Student: The target is the calponin-homology domain of human Smoothelin-like protein 2: SSIKQILLEWCRSKTLGYQHVDLQNFSSSWSDGMAFCALVHSFFPDAFDYNSLSPTQRQKNFELAFTMAENLANCERLIEVEDMMVMGRKPDPMCVFTYVQSLYNHLR

The starting binder is: SLKEQFDAIIEEMVEALKAYLKARREGGVDPKAIERLRKRYRRLMNQLDKFFDEEIYPAIRKAALAQ

Here is the predicted structure of the unmutated complex.
Amino acid sequence: SSIKQILLEWCRSKTLGYQHVDLQNFSSSWSDGMAFCALVHSFFPDAFDYNSLSPTQRQKNFELAFTMAENLANCERLIEVEDMMVMGRKPDPMCVFTYVQSLYNHLR
Amino acid sequence: SLKEQFDAIIEEMVEALKAYLKARREGGVDPKAIERLRKRYRRLMNQLDKFFDEEIYPAIRKAALAQ
Repeated sequence: SSIKQILLEWCRSKTLGYQHVDLQNFSSSWSDGMAFCALVHSFFPDAFDYNSLSPTQRQKNFELAFTMAENLANCERLIEVEDMMVMGRKPDPMCVFTYVQSLYNHLR
Repeated sequence: SLKEQFDAIIEEMVEALKAYLKARREGGVDPKAIERLRKRYRRLMNQLDKFFDEEIYPAIRKAALAQ
């Protein structure tokens, strides 16, 4: 749909230059938590050290991104870290899209 | 306003998602109940898509052409 494509392009724009981020969809591209961290960091670059993060530390990445979005942008948790861990490498795109849309509303 | 209507649909989608994820976490929940929650979300997503394409996108384009 056009809204999904527009939101994805916005995310790409905000995460340009961030290592380990290659946004192609609202599922696997978000599975290691790096894209969430990058998006939040793009608005709060002094809040944490993005370059110290690793795509292999999925749980840590989700906890950091969701906590920072909640604390700094008042964006409530919709997806728990445990939800992302259980969904694995192909998280449900309806979950990811909805949360990213909420991030857009709170960060932009 | 268009923004208020858009935000209202998003809020309903957020609530539908929370209900769906809560049901998934509980385990042992009737699979038909899970599917009904997913269908509710799908209907809201279709509503959002339609509203965006029919109301929001044309308004953005009209404003851009008036510059």

All structures and binding effects here are predictions from modelled interfaces, not measurements.

What does phenylalanine in place of the binder's Met45 do?

Tutor: It is predicted to be tolerated, with no gain, so it is not kept. The ring retains methionine's contacts with target Lys4 and Phe97 and adds Met94, but binder Leu21 leaves target Cys95.

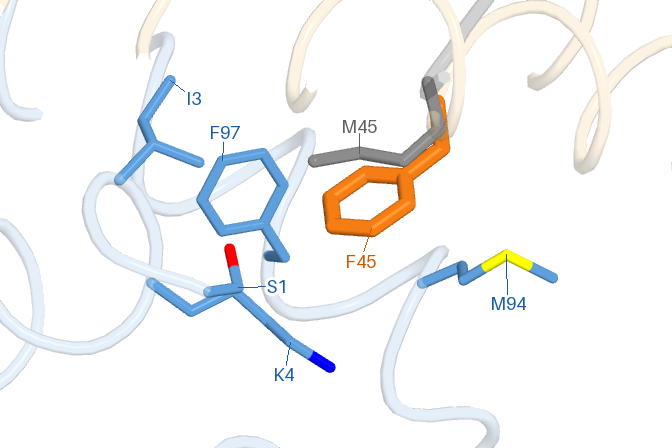
Phenylalanine (orange) in place of Met45 (gray), with target residues including Lys4, Met94 and Phe97 (blue). The close-ups each come from a single predicted structure, whose polar contacts are dashed; the text counts only contacts that most of the models share.

Student: What about asparagine in place of both Leu17 and Arg38, with lysine in place of Arg25?

Tutor: The predicted effect is strongly negative. Lysine preserves the salt bridge to target Asp83, but the asparagines give up packing on target Leu78 and the bridge to Asp92. Either loss could contribute.

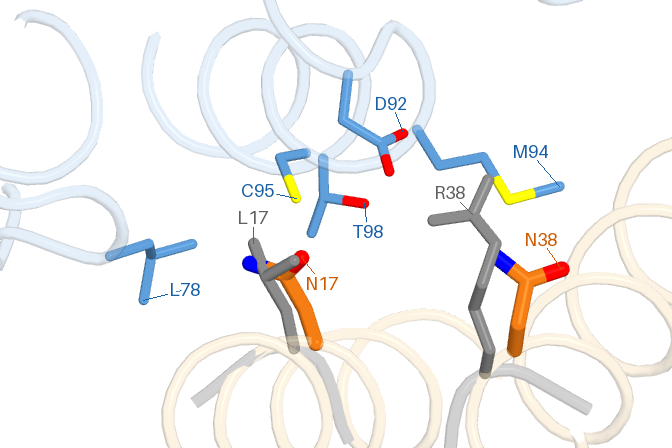
Asparagine in place of Leu17 and Arg38, near target Leu78, Asp92 and Met94.

Student: Glutamate in place of Phe51?

Tutor: It underperforms in silico. Neither side chain holds a target contact, yet binder Phe6 and Leu17 lose packing, suggesting an indirect effect.

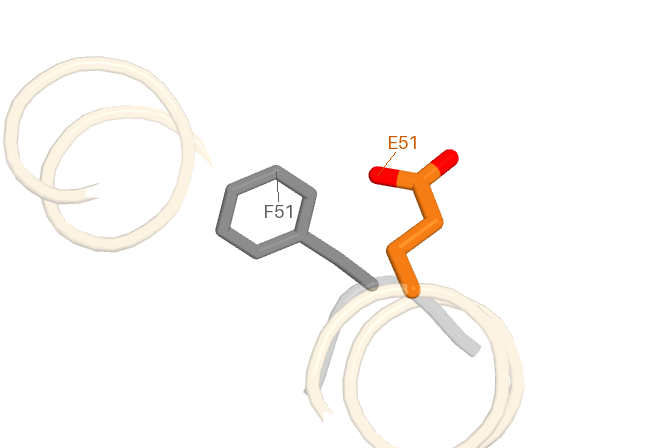
Glutamate in place of Phe51, with no target residue nearby.

Student: And tryptophan in place of Leu48?

Tutor: It is predicted to be damaging. Tryptophan still meets target Ile3 and Phe97 and adds a hydrogen bond to Gln101. However, binder Phe6 and Ile10 lose their contacts, perhaps crowded out by the larger ring.

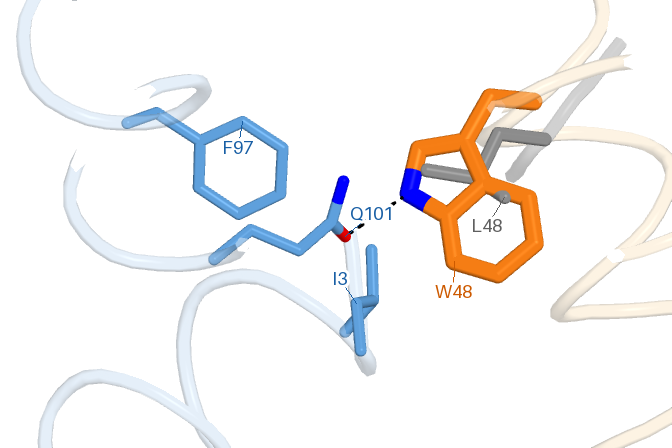
Tryptophan in place of Leu48, beside target Ile3, Phe97 and Gln101.

Student: How about leucine in place of Phe6, glutamate in place of Asp7 and phenylalanine in place of Met45?

Tutor: This variant slightly underperforms in silico. Leucine loses target Ile3 and Gln101, and glutamate loses a glancing contact with Asn105. Binder Phe45 is neutral alone, which points tentatively to the other mutations.

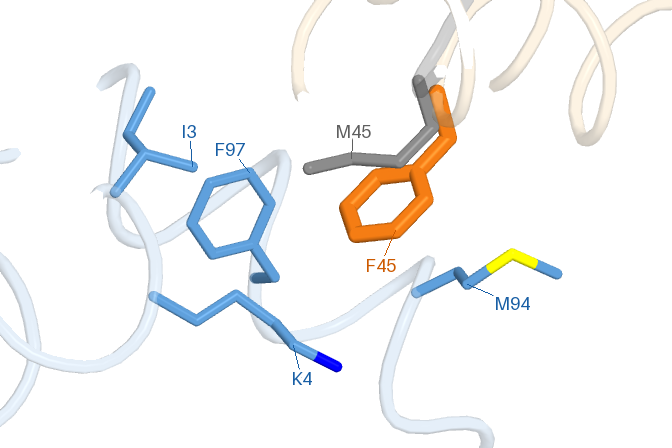
Phenylalanine in place of Met45, near target Lys4, Met94 and Phe97.

Student: Isoleucine in place of Tyr20?

Tutor: The predicted effect is neutral, and tyrosine stays. Its packing against target Met94 and Cys95 disappears with isoleucine, possibly offset by a new salt bridge from binder Arg24 to target Asp92.

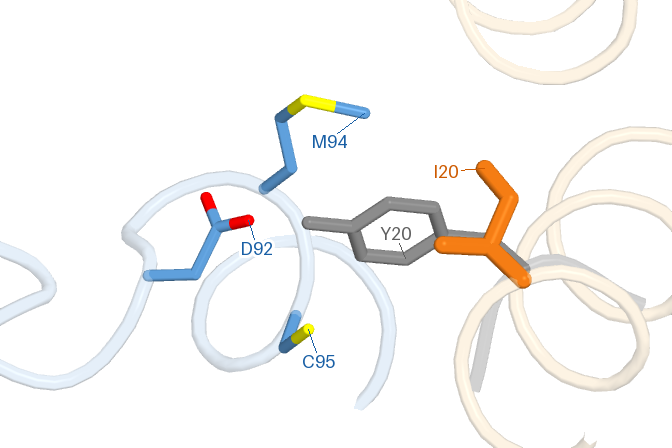
Isoleucine in place of Tyr20, near target Asp92, Met94 and Cys95.

Student: What of phenylalanine in place of Tyr41, lysine in place of Met45 and alanine in place of Phe52?

Tutor: Together they are predicted to destabilize the complex. Position 41 loses hydrogen bonds to target Met94 and Thr98, lysine abandons target Phe97, and the small alanine keeps target Ile3 but misses Ser2 and Ile6. This variant cannot separate their effects.

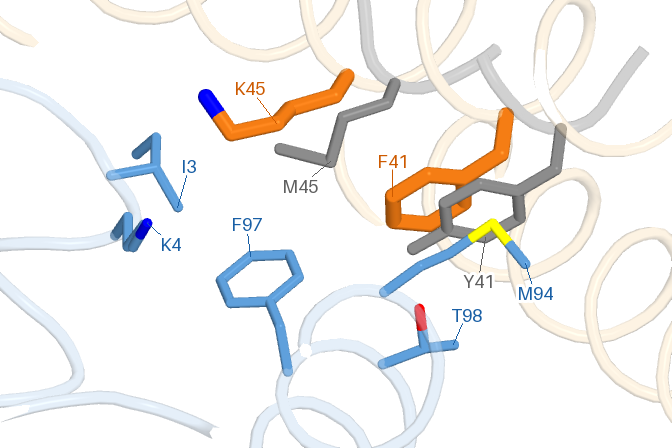
Phenylalanine in place of Tyr41 and lysine in place of Met45, near target Met94, Phe97 and Thr98.

Student: Aspartate in place of Arg25?

Tutor: It is predicted to be severely damaging, and the binder can no longer be placed reliably. Arginine forms a salt bridge with target Asp83, so an acid here probably turns attraction into repulsion.

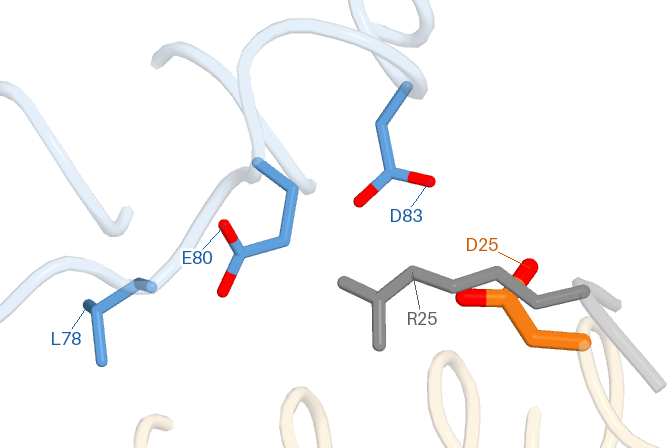
Aspartate in place of Arg25, with target Leu78, Glu80 and Asp83.

Student: And lysine in place of Tyr20, tryptophan in place of Arg24 and asparagine in place of Asp49?

Tutor: That combination underperforms badly in silico. Lysine trades packing on target Met94 and Cys95 for a bridge to Asp92, which binder Arg38 loses. Tryptophan reaches target Val86, and position 49 shifts its hydrogen bond from target Ser1 to the Ile3 backbone. No single culprit is evident.

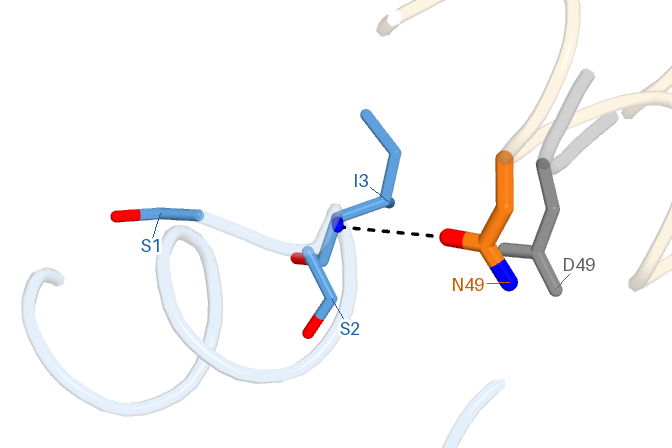
Asparagine in place of Asp49, beside target Ser1, Ser2 and Ile3.

Student: Histidine in place of Ile10, tyrosine in place of Leu17 and asparagine in place of Lys18?

Tutor: The predicted effect is sharply negative. The original first-helix residues cover target Leu78, Cys95, Thr98 and Gln101 and pair with Glu76. The new arrangement is too uncertain to interpret.

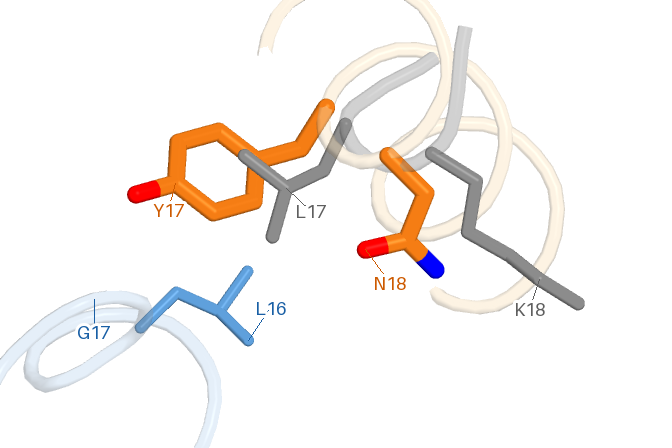
Tyrosine in place of Leu17 and asparagine in place of Lys18, with the old binder overlaid on the new pose near target Leu16 and Gly17.

Student: Tryptophan in place of Lys3?

Tutor: It is predicted to be tolerated, without benefit, and is left out. Neither residue engages the target consistently.

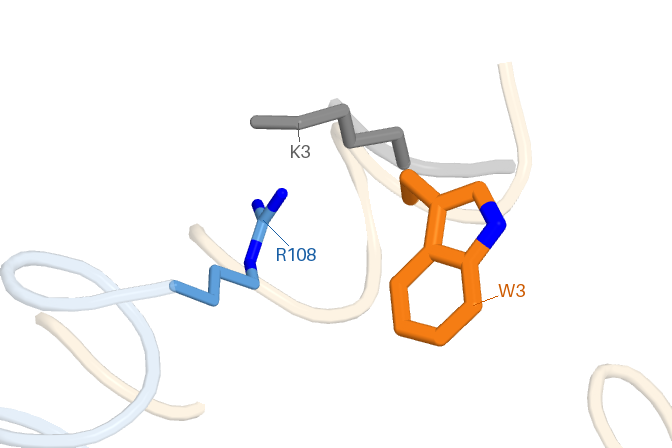
Tryptophan in place of Lys3, near target Arg108.

Student: What about phenylalanine in place of Tyr41 alone?

Tutor: It outperforms the start in silico and becomes the best design so far. Removing the hydroxyl costs hydrogen bonds to target Thr98 and the Met94 backbone, but the ring now rests against Cys95 and Thr98 as well as Met94. This patch seems to prefer nonpolar packing, so the earlier combination probably suffers from its mutations at 45 or 52.

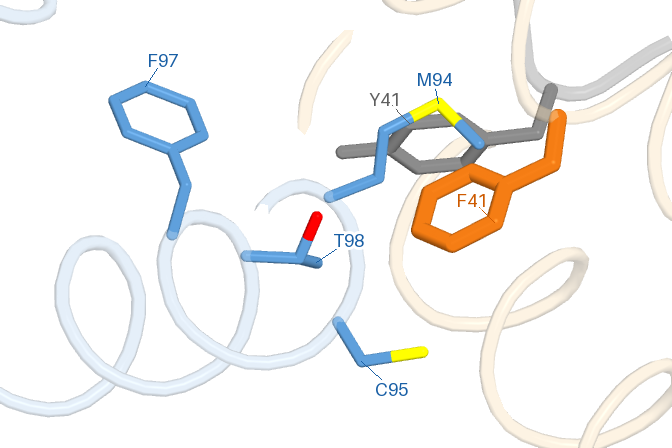
Phenylalanine in place of Tyr41, beside target Met94, Cys95 and Thr98.

Student: On that background, serine in place of Phe6?

Tutor: It is predicted to destabilize the complex. The ring touches target Ile3, a contact that serine loses, presumably because it is too short.

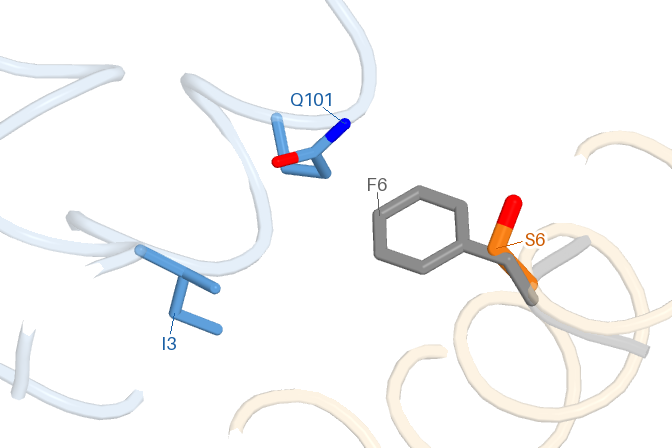
Serine in place of Phe6, near target Ile3 and Gln101.

Student: Glutamate in place of Asp53?

Tutor: The predicted effect is negative. The hydrogen bond to target Ser2 now goes to its backbone, and binder Asp49 lets go of target Ser1. With charge unchanged, the extra length may be upsetting this polar network.

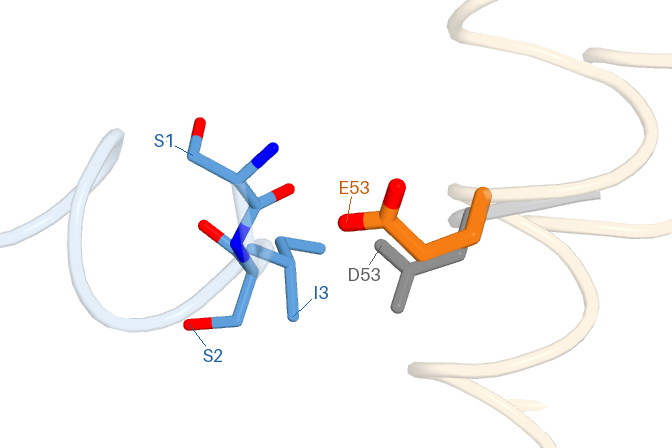
Glutamate in place of Asp53, beside target Ser1, Ser2 and Ile3.

Student: Phenylalanine in place of Lys18, glutamine in place of Arg25 and methionine in place of Phe52?

Tutor: They are predicted to be highly damaging, leaving no trustworthy model of the complex. Removing the charges that pair with target Glu76 and Asp83 is a plausible cause, though the ring against target Ser2, Ile3 and Ile6 goes too.

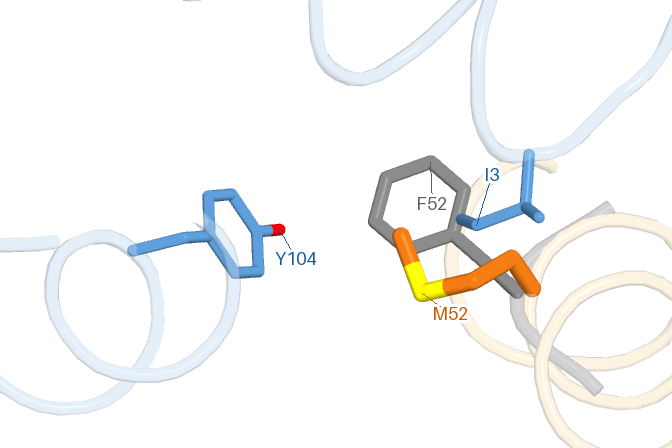
Methionine in place of Phe52, with the old binder overlaid on the new pose near target Ile3 and Tyr104.

Student: Isoleucine in place of Leu65?

Tutor: It performs about equally in silico, so leucine remains. Neither has a lasting target contact from this end of the second helix.

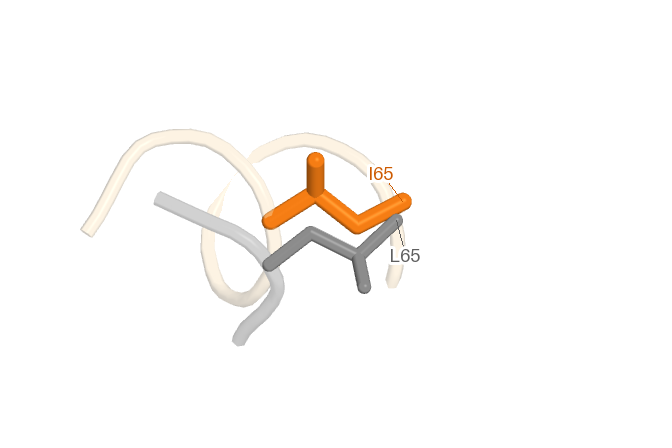
Isoleucine in place of Leu65, with no target residue nearby.

Student: How does tyrosine in place of Met45 fare?

Tutor: It is predicted to be advantageous and is carried forward with Phe41. Like methionine, it lies against target Met94 and Phe97, while binder Arg25 gains target Glu82. Other packing is lost, so the contacts do not clearly explain the gain.

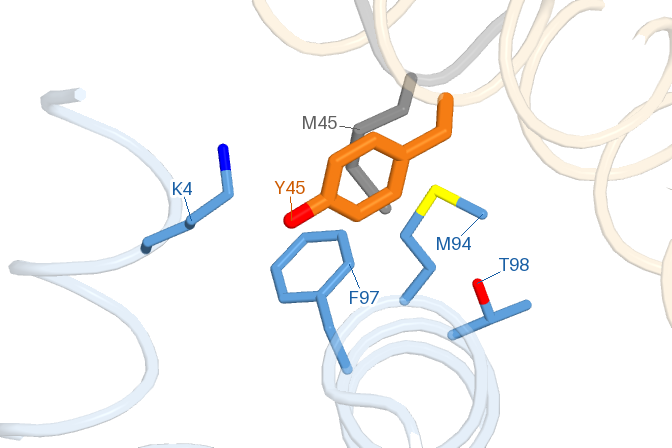
Tyrosine in place of Met45, beside target Lys4, Met94 and Phe97.

Student: And phenylalanine in place of Ile10, tyrosine in place of Arg38 and glutamate in place of Arg42?

Tutor: The predicted effect is slightly positive, making this the best design so far. Position 10 extends from target Gln101 onto Thr98 and Ser102. Tyrosine exchanges the salt bridge to target Asp92 for a hydrogen bond and packing, and also meets Met94, which position 42 still touches. Binder Tyr45 gains a hydrogen bond to target Lys4. Broader coverage may help, but no mutation can be credited alone.

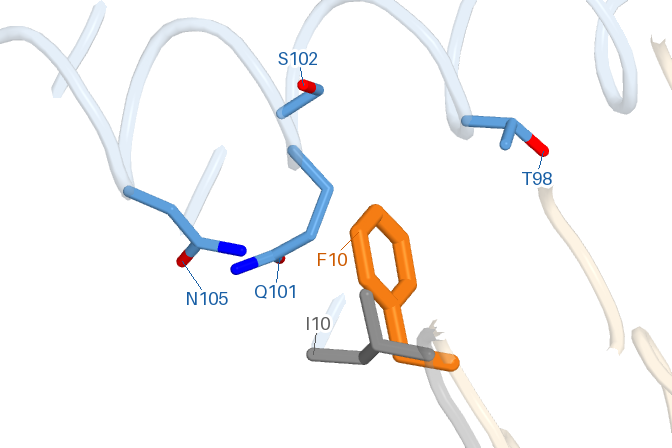
Phenylalanine in place of Ile10, beside target Thr98, Gln101 and Ser102.

Student: Aspartate in place of Glu54?

Tutor: The predicted effect is negligible, and it is not adopted. Neither acid makes a persistent contact with the target.

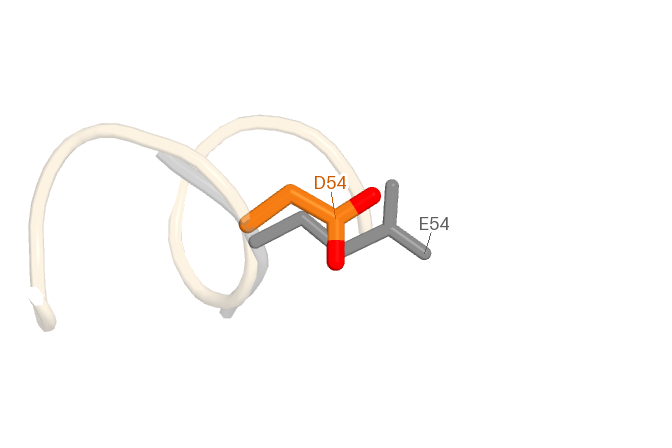
Aspartate in place of Glu54, with no target residue nearby.

Student: Which design is best overall?

Tutor: The one with Phe10, Tyr38, Phe41, Glu42 and Tyr45, which far outperforms the start in silico: SLKEQFDAIFEEMVEALKAYLKARREGGVDPKAIERLYKRFERLYNQLDKFFDEEIYPAIRKAALAQ

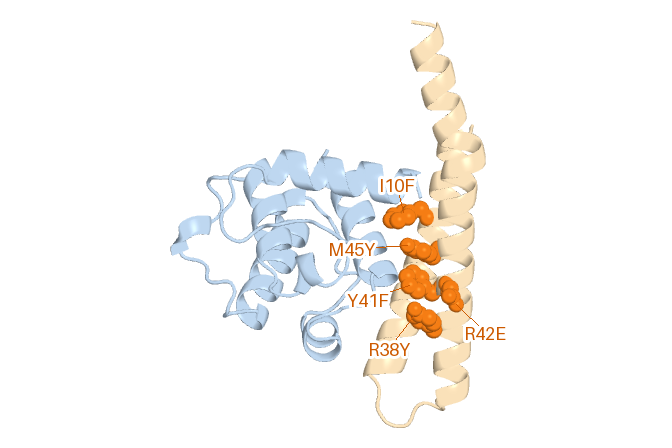
The final complex, with the target pale blue, the binder pale orange and mutated side chains as orange spheres.

Student: What does this target want from a binder?

Tutor: The predictions favor a largely nonpolar centre, with binder Phe10, Leu17, Phe41 and Tyr45 covering the target helix from Met94 to Ser102. Phenylalanine is preferred to tyrosine at 41, and tyrosine to methionine at 45. Binder Phe6 and Phe52 supply rings against target Ile3.

Around that centre, they favor positive side chains at 25 and probably 18, facing target Asp83 and Glu76, a hydrogen-bond donor at 38 for target Asp92, and short aspartates at 49 and 53 for target Ser1 and Ser2. They argue against an acid at 25 or 51, serine at 6, tryptophan at 48 and the longer glutamate at 53.